Side-chain preferences of a minibinder against a DUF1330 protein

The target is a DUF1330 domain-containing protein from a Gammaproteobacteria bacterium.

Target sequence: MAAYLVGNLKVTNAEGFTEYRNLVGKTIADHGGEYIVADVKSVPMEGEPEHLSVVLKFPDMEALRGWYDSPEYQEILPLRTDNSEGIVTFAQD

Starting binder sequence: SEKYQGLSSEELIEVLMAEFRELLEKNKGLSPGNLQFPVDFFLWMAEQEMTPEEFEVFERMAREALERHLQ

Backbone model:
């Protein structure tokens, strides 16, 4: 059953976030993931959502967690967390 | 950003296109779906450095370069 990372983030330092952007794609692909949504200009409808909406799809939860917990992703994760604010959650079909 | 100060429109477009091509090279081999975020994030940042008129030209050039990259 497919698994998803759902993120809603505000980029607080675009230059610092750029380094994450340059590195993360390969880590996702190496674990069988793909972007379903990556919208930097998300339309706020309800609540106080941030501008960046991300949905990543992985073959299953094992792949998603394997990617997230991998040494290569964990090494770059601070480039995202230090340069953005918001929420990230895992969801499954 | 201060690194683009003093550039003419033509110079700014040329510098950002060079940076965009470098992004594509660093991400070569990724599927179109996995290039979507790197590309869209770059365009979002570039738009903040440009007038609407400059960005219209730049975005067209960048998307053409992306198409060639994916062939």
């Amino acid at each position: 059953m497919a698994a998803y990372l759902v993120g809603n983030l505000k980029v607080t330092n675009a230059e610092g976030f750029t380094e994450y952007r340059n590195l993360v794609g390969k880590t996702i692909a190496d674990h069988g993931g793909e972007y379903i949504v990556a919208d930097v200009k998300s339309v706020p409808m309800e609540g106080e959502p941030e501008h960046l909406s991300v949905v990543l799809k992985f073959p299953d939860m094992e792949a998603l967690r394997g990617w997230y917990d991998s040494p290569e992703y964990q090494e770059i994760l601070p480039l995202r967390t230090d340069n953005s604010e918001g929420i990230v959650t895992f969801a499954q079909d | 950003s201060e690194k683009y100060q003093g550039l003419s429109s033509e110079e700014l477009i040329e510098v950002l296109m060079a940076e965009f091509r470098e992004l594509l090279e660093k991400n070569k081999g990724l599927s179109p779906g996995n290039l979507q975020f790197p590309v869209d994030f770059f365009l979002w940042m570039a738009e903040q450095e440009m007038t609407p008129e400059e960005f219209e030209v730049f975005e067209r050039m960048a998307r053409e370069a992306l198409e060639r990259h994916l062939q």

All structures and outcomes described here are computed predictions, and none has been measured in an experiment.

The first variant makes the mutation Phe42Tyr in the starting binder, and predicted binding is unchanged. Position 42 lies in the binder's second helix, where either ring rests against target Arg21. The added hydroxyl finds no new partner, and neighbouring binder Phe41 loses touch with target Thr18. The starting design remains the incumbent, the best design so far and the one on which each new variant is built.

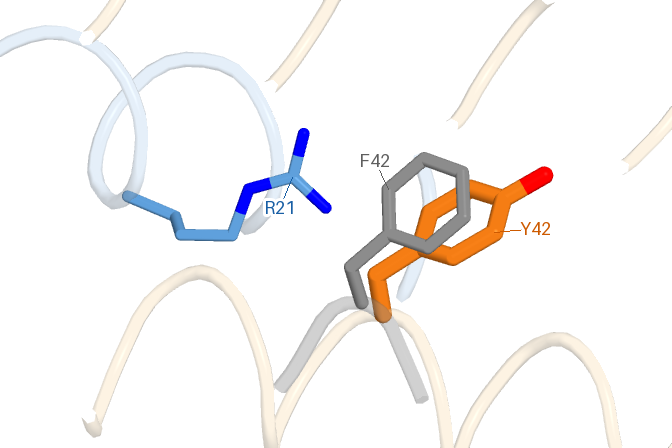
Phe42Tyr beside target Arg21, with the old side chain in gray, the new one in orange and the target in blue. In every panel, a dashed line is a polar contact in that particular model; only those that persist from model to model count as bonds in the text.

Trp44Tyr, also in the second helix, is predicted to be harmless. The tryptophan spreads across target Val11, Val40, Lys41 and His51, whereas tyrosine reaches only Val40 and Lys41. Binder Phe41 again parts from target Thr18. A smaller aromatic ring seems sufficient here, but it offers no advantage, and Trp44 stays.

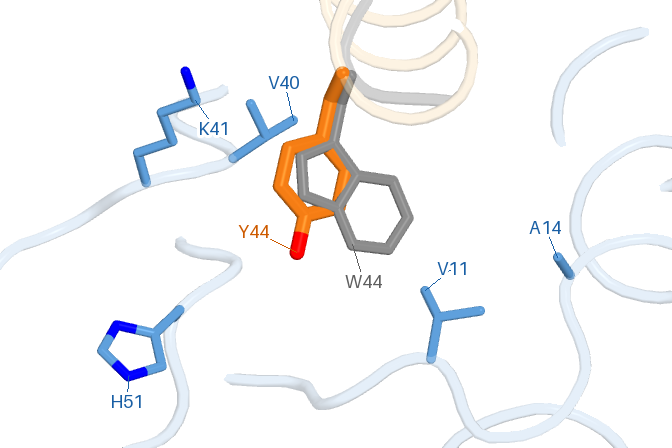
Trp44Tyr with target Val11, Ala14, Val40, Lys41 and His51.

With Asn34Ser, computed binding holds about level. Binder Asn34, early in the second helix, hydrogen-bonds to the backbone of target Gly33 and Tyr35 and lies against Glu34. The shorter serine has no lasting contact with the target. Those hydrogen bonds apparently add little in this design, perhaps because polar groups must give up water to form them. The incumbent keeps Asn34.

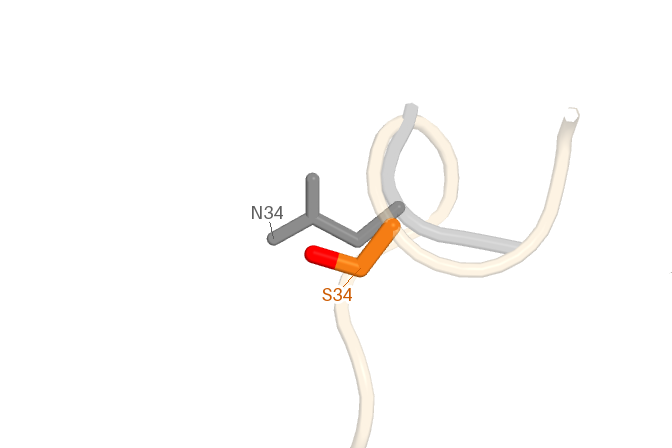
Asn34Ser, with the earlier binder superimposed on the variant's pose.

Phe41Val improves predicted binding greatly. From the middle of the second helix, phenylalanine touches target Val11, Phe17, Thr18, Arg21 and Val40, and valine retains only Phe17 and Arg21. Contacts appear elsewhere, however: binder Leu23 meets target Asn22, binder Asn27 hydrogen-bonds to the backbone of that same residue, and binder Gln36 bonds to the backbone of target Ala38. A plausible reading is that the bulky ring props the proteins apart, while valine lets both binder helices settle onto the target. This variant becomes the incumbent.

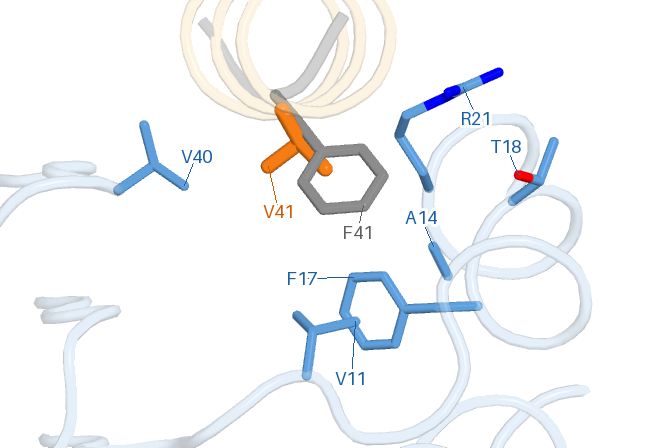
Phe41Val with target Val11, Ala14, Phe17, Thr18, Arg21 and Val40.

The same substitution one position along, Phe42Val, sends computed binding sharply down. Valine still touches target Arg21, as the ring does, although binder Gln36 no longer rests against target Ala38. An aromatic face can cover an arginine side chain more broadly than a short branched group can, which may be why tyrosine is tolerated here and valine is not. Phe42 is retained.

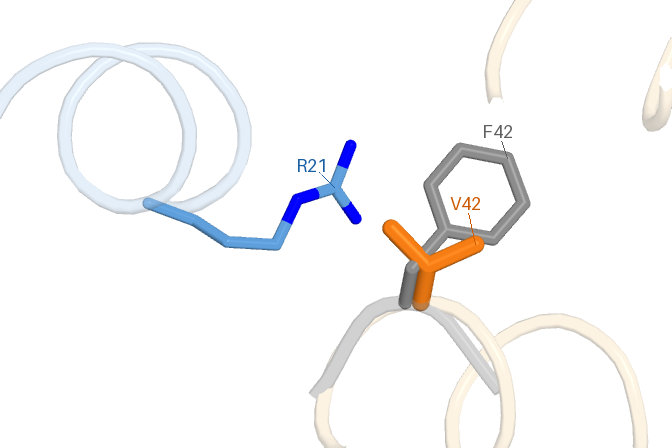
Phe42Val beside target Arg21.

Met45Gln leaves the modelled interface about as good as before. In the second helix, methionine makes nonpolar contact with target Ala14 and Phe17. Glutamine, of similar length, instead hydrogen-bonds to the Ala14 backbone and to target Thr18 and Arg21. The exchange of hydrophobic contact for polar bonds appears to be an even one, and the incumbent keeps Met45.

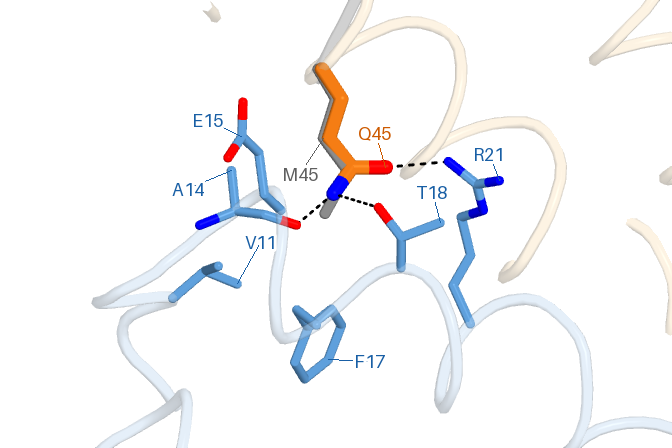
Met45Gln among target residues including Ala14, Phe17, Thr18 and Arg21.

Asp40Ser + Val41Tyr is expected to reduce affinity severely. Binder Asp40 only grazes target Ala38 and Val40, and serine gains a hydrogen bond to the Ala38 backbone. Tyrosine keeps valine's contacts with target Phe17 and Arg21, adds Thr18 and bonds to the Ala14 backbone. Yet binder Leu23 and Asn27 both let go of target Asn22, and binder Phe37 loses target Val24. The pattern recalls Phe41 and suggests that a large ring again holds the first helix away, though the effects of the two mutations cannot be separated. Neither is carried forward.

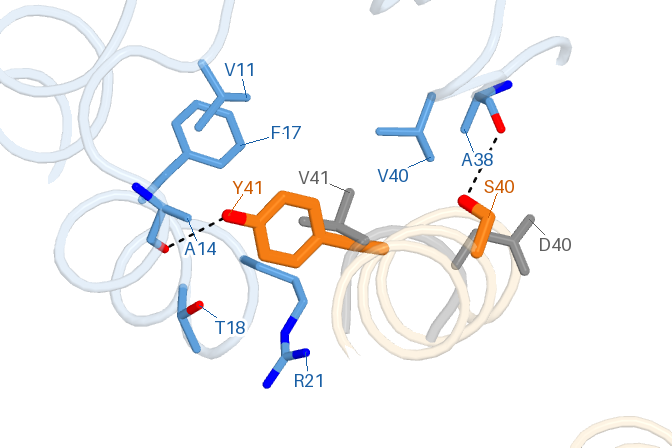
Asp40Ser + Val41Tyr with target residues including Ala14, Phe17, Thr18, Arg21, Ala38 and Val40.

Under Met45Ser, the modelled interface deteriorates badly. The methionine that lies against target Ala14 and Phe17 gives way to a very short side chain, and the binder can no longer be placed reliably on the target. Since polar glutamine is tolerated here, lost reach is a likelier cause than polarity alone. Met45 stays.

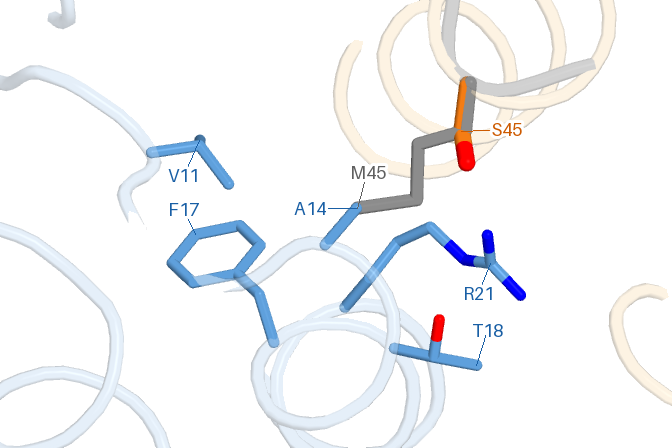
Met45Ser, overlaid on the earlier design's pose, with target Val11, Ala14, Phe17, Thr18 and Arg21.

Pro38Gln is predicted to be very harmful. In the incumbent, this second-helix proline only brushes target Arg21, and the variant's position on the target is too uncertain to assign contacts. So faint a contact does not explain so large a loss. Proline may shape the helix, or simply fit where a longer side chain cannot, and it is kept.

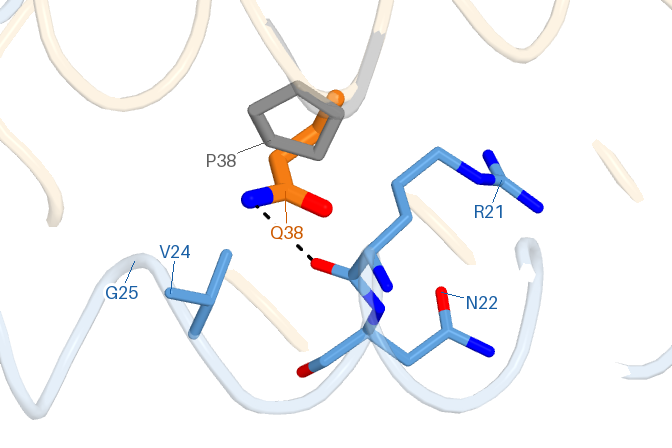
Pro38Gln with target Arg21, Asn22, Val24 and Gly25.

Leu23Phe, in the binder's first helix, reduces predicted binding. Both side chains touch target Asn22, and the differences show up in the second helix. Binder Asn34 loses target Glu34, binder Phe37 loses target Phe17, and binder Gln36 gives up its hydrogen bond to the backbone of target Ala38. The rigid ring may shift how the whole binder sits. The incumbent stands.

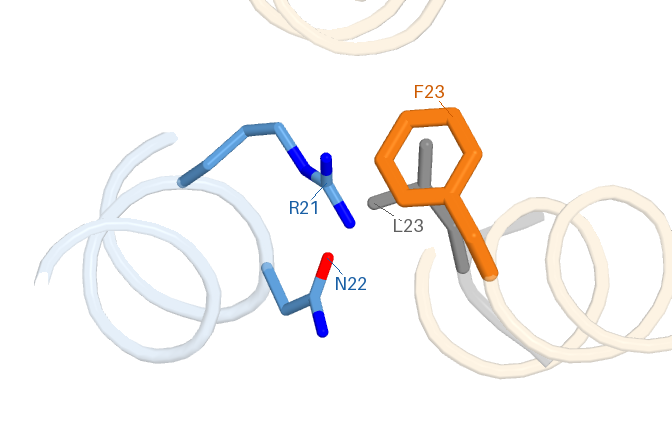
Leu23Phe beside target Arg21 and Asn22.

With Trp44Ile, computed binding goes down steeply. The broad indole covering target Val11, Val40, Lys41 and His51 is replaced by a compact branched group, and no dependable binding arrangement emerges. Taken together with the tolerated tyrosine, this suggests that binder position 44 needs the reach and flat face of an aromatic ring, and that being hydrophobic is not enough. Trp44 remains.

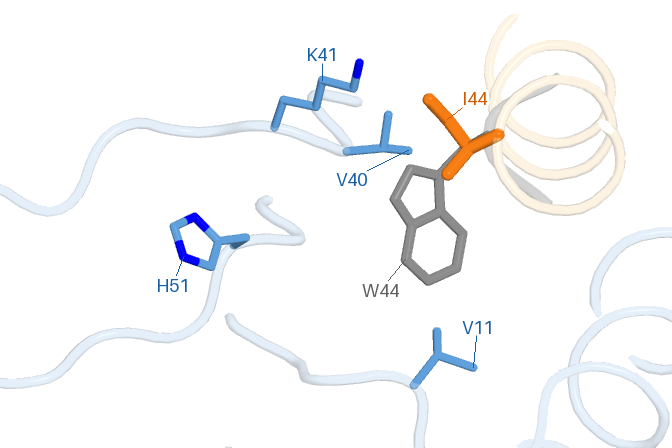
Trp44Ile with target Val11, Val40, Lys41 and His51.

Asn34Tyr is expected to reduce affinity greatly. Tyrosine keeps the hydrogen bond to the backbone of target Gly33, drops the one to Tyr35, and lies across target Ile28, Ala29, Gly33 and Tyr35. Binder Leu23 gains target Arg21, but binder Gln36 detaches from target Ala38 and binder Met45 from target Phe17. Because serine gives up the hydrogen bonds without penalty, the likelier problem is bulk that disturbs the fit further along the helix. Asn34 is retained.

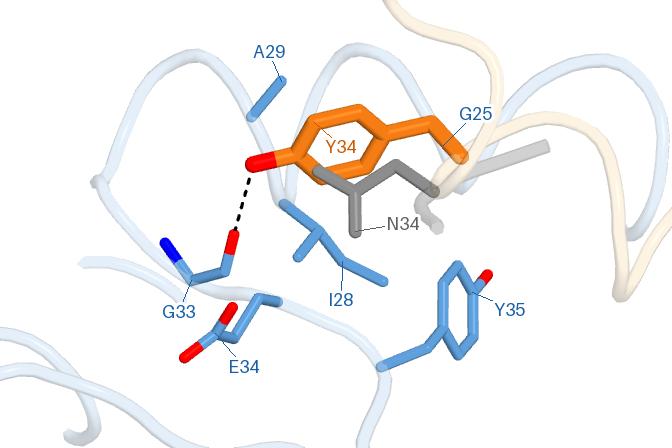
Asn34Tyr with target Gly25, Ile28, Ala29, Gly33, Glu34 and Tyr35.

With Gly33Ala in the binder, the modelled interface improves. Glycine, near the start of the second helix, makes only glancing contact with target Tyr35. Alanine rests against target Glu34, a contact that binder Asn34 now relinquishes. The methyl group may fill a small gap, and alanine also favors helical structure more than glycine does. This variant, carrying Ala33 and Val41, is the new incumbent.

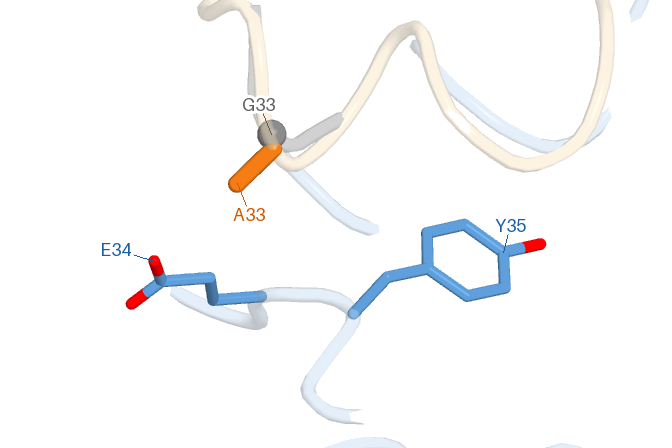
Gly33Ala beside target Glu34 and Tyr35.

Leu23Met is predicted to be helpful. Methionine touches target Asn22 just as leucine does, while binder Phe37 gains a contact with target Tyr20. Compare phenylalanine at this first-helix position, which costs the second helix some of its contacts. A flexible, unbranched chain may adapt to the target surface and allow the neighbouring helix to seat better. Met23 joins the incumbent.

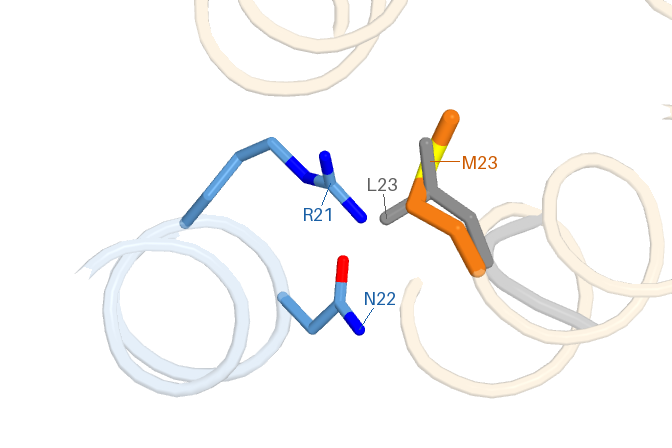
Leu23Met beside target Arg21 and Asn22.

Met45Glu reduces predicted binding by a wide margin. In the incumbent, methionine touches target Ala14, Phe17 and Arg21. Glutamate keeps Ala14 and Arg21, forms a salt bridge with the arginine and hydrogen-bonds to target Thr18, but loses Phe17. Binder Gln36 also gains contact with target Ala38. These contacts look favorable and do not account for the result. Since uncharged glutamine also loses Phe17 and is tolerated, the cost may lie in stripping water from a charged group. The mutation is dropped.

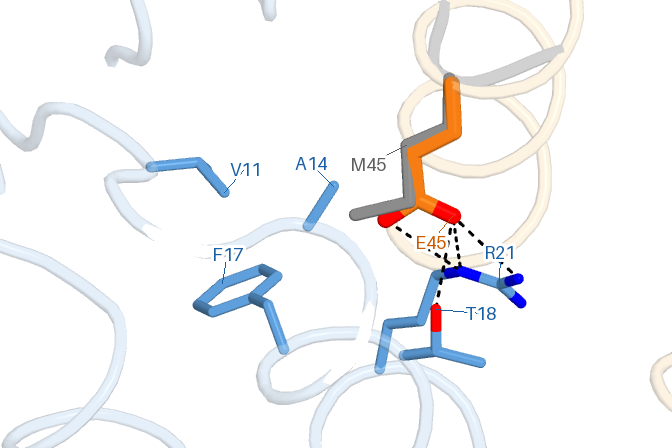
Met45Glu with target Val11, Ala14, Phe17, Thr18 and Arg21.

Glu47Gln is expected to leave affinity much the same. Toward the end of the second helix, the glutamate's salt bridge with target Lys41 becomes a hydrogen bond from glutamine. A neutral polar partner seems to serve this lysine about as well as a charged one. The incumbent keeps Glu47.

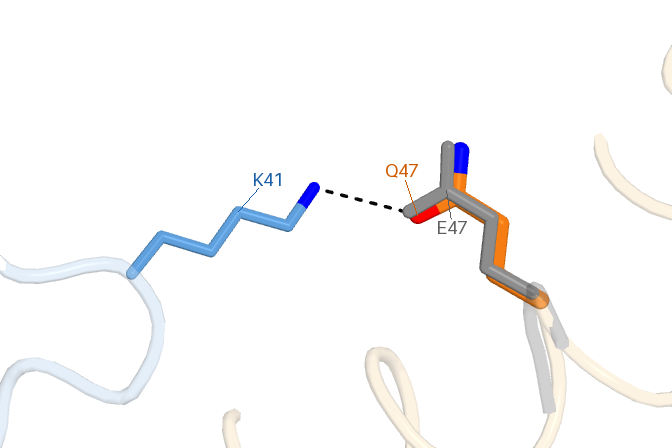
Glu47Gln beside target Lys41.

With Lys26Met + Asp40Ala, computed binding goes up. In the first helix, lysine hardly reaches target Asn22, whereas methionine settles against it, and binder Met23 gains contact with target Arg21. In the second helix, alanine skims target Ala38 and Val40 as lightly as aspartate does. Closer contact from the first helix and the removal of charges at the interface edge could both contribute, so neither mutation can be credited alone. Both are carried forward.

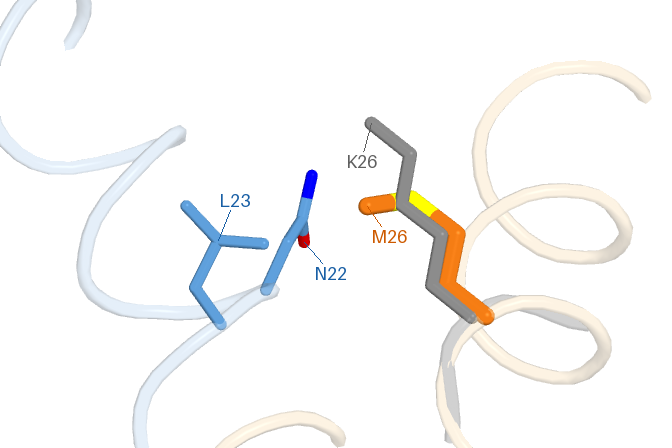
Lys26Met beside target Asn22 and Leu23.

The best design overall is Leu23Met + Lys26Met + Gly33Ala + Asp40Ala + Phe41Val. Its predicted binding is greatly improved over the start, and its interface is modelled with confidence.

Final binder sequence: SEKYQGLSSEELIEVLMAEFREMLEMNKGLSPANLQFPVAVFLWMAEQEMTPEEFEVFERMAREALERHLQ

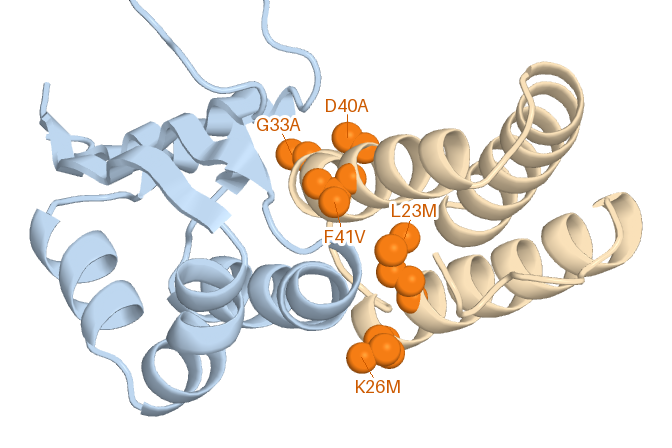
The whole final complex, with the target in pale blue, the binder in pale orange and side chains that differ from the start as orange spheres.

The predictions favor a binder whose second helix presents a largely nonpolar face with carefully matched side-chain sizes. Binder Phe37, never varied here, sits at its centre among target Phe17, Tyr20, Arg21, Val24, Tyr35, Ala38, Leu52 and Val54. Around it they favor a small valine at 41 against target Phe17 and Arg21, an aromatic ring at 42 over Arg21, and another at 44 by target Val40 and Lys41. Binder position 45 does best with a long, uncharged side chain, and 47 can meet target Lys41 with either glutamate or glutamine. Earlier in that helix, the preferences are alanine at 33, a small polar residue at 34 and proline at 38.

In the binder's first helix, the predictions favor flexible methionine at 23 near target Arg21 and Asn22, with binder Asn27 bonding to the Asn22 backbone. Binder Met26 and Ala40 are favored as a pair. The choices to avoid are large rings at 23, 34 and 41, branched aliphatic side chains at 42 and 44, glutamine at 38, and a very short or negatively charged residue at 45. Against this target, extra contacts at one position can accompany weaker predicted binding, so each side chain is best judged by how the whole binder sits around it.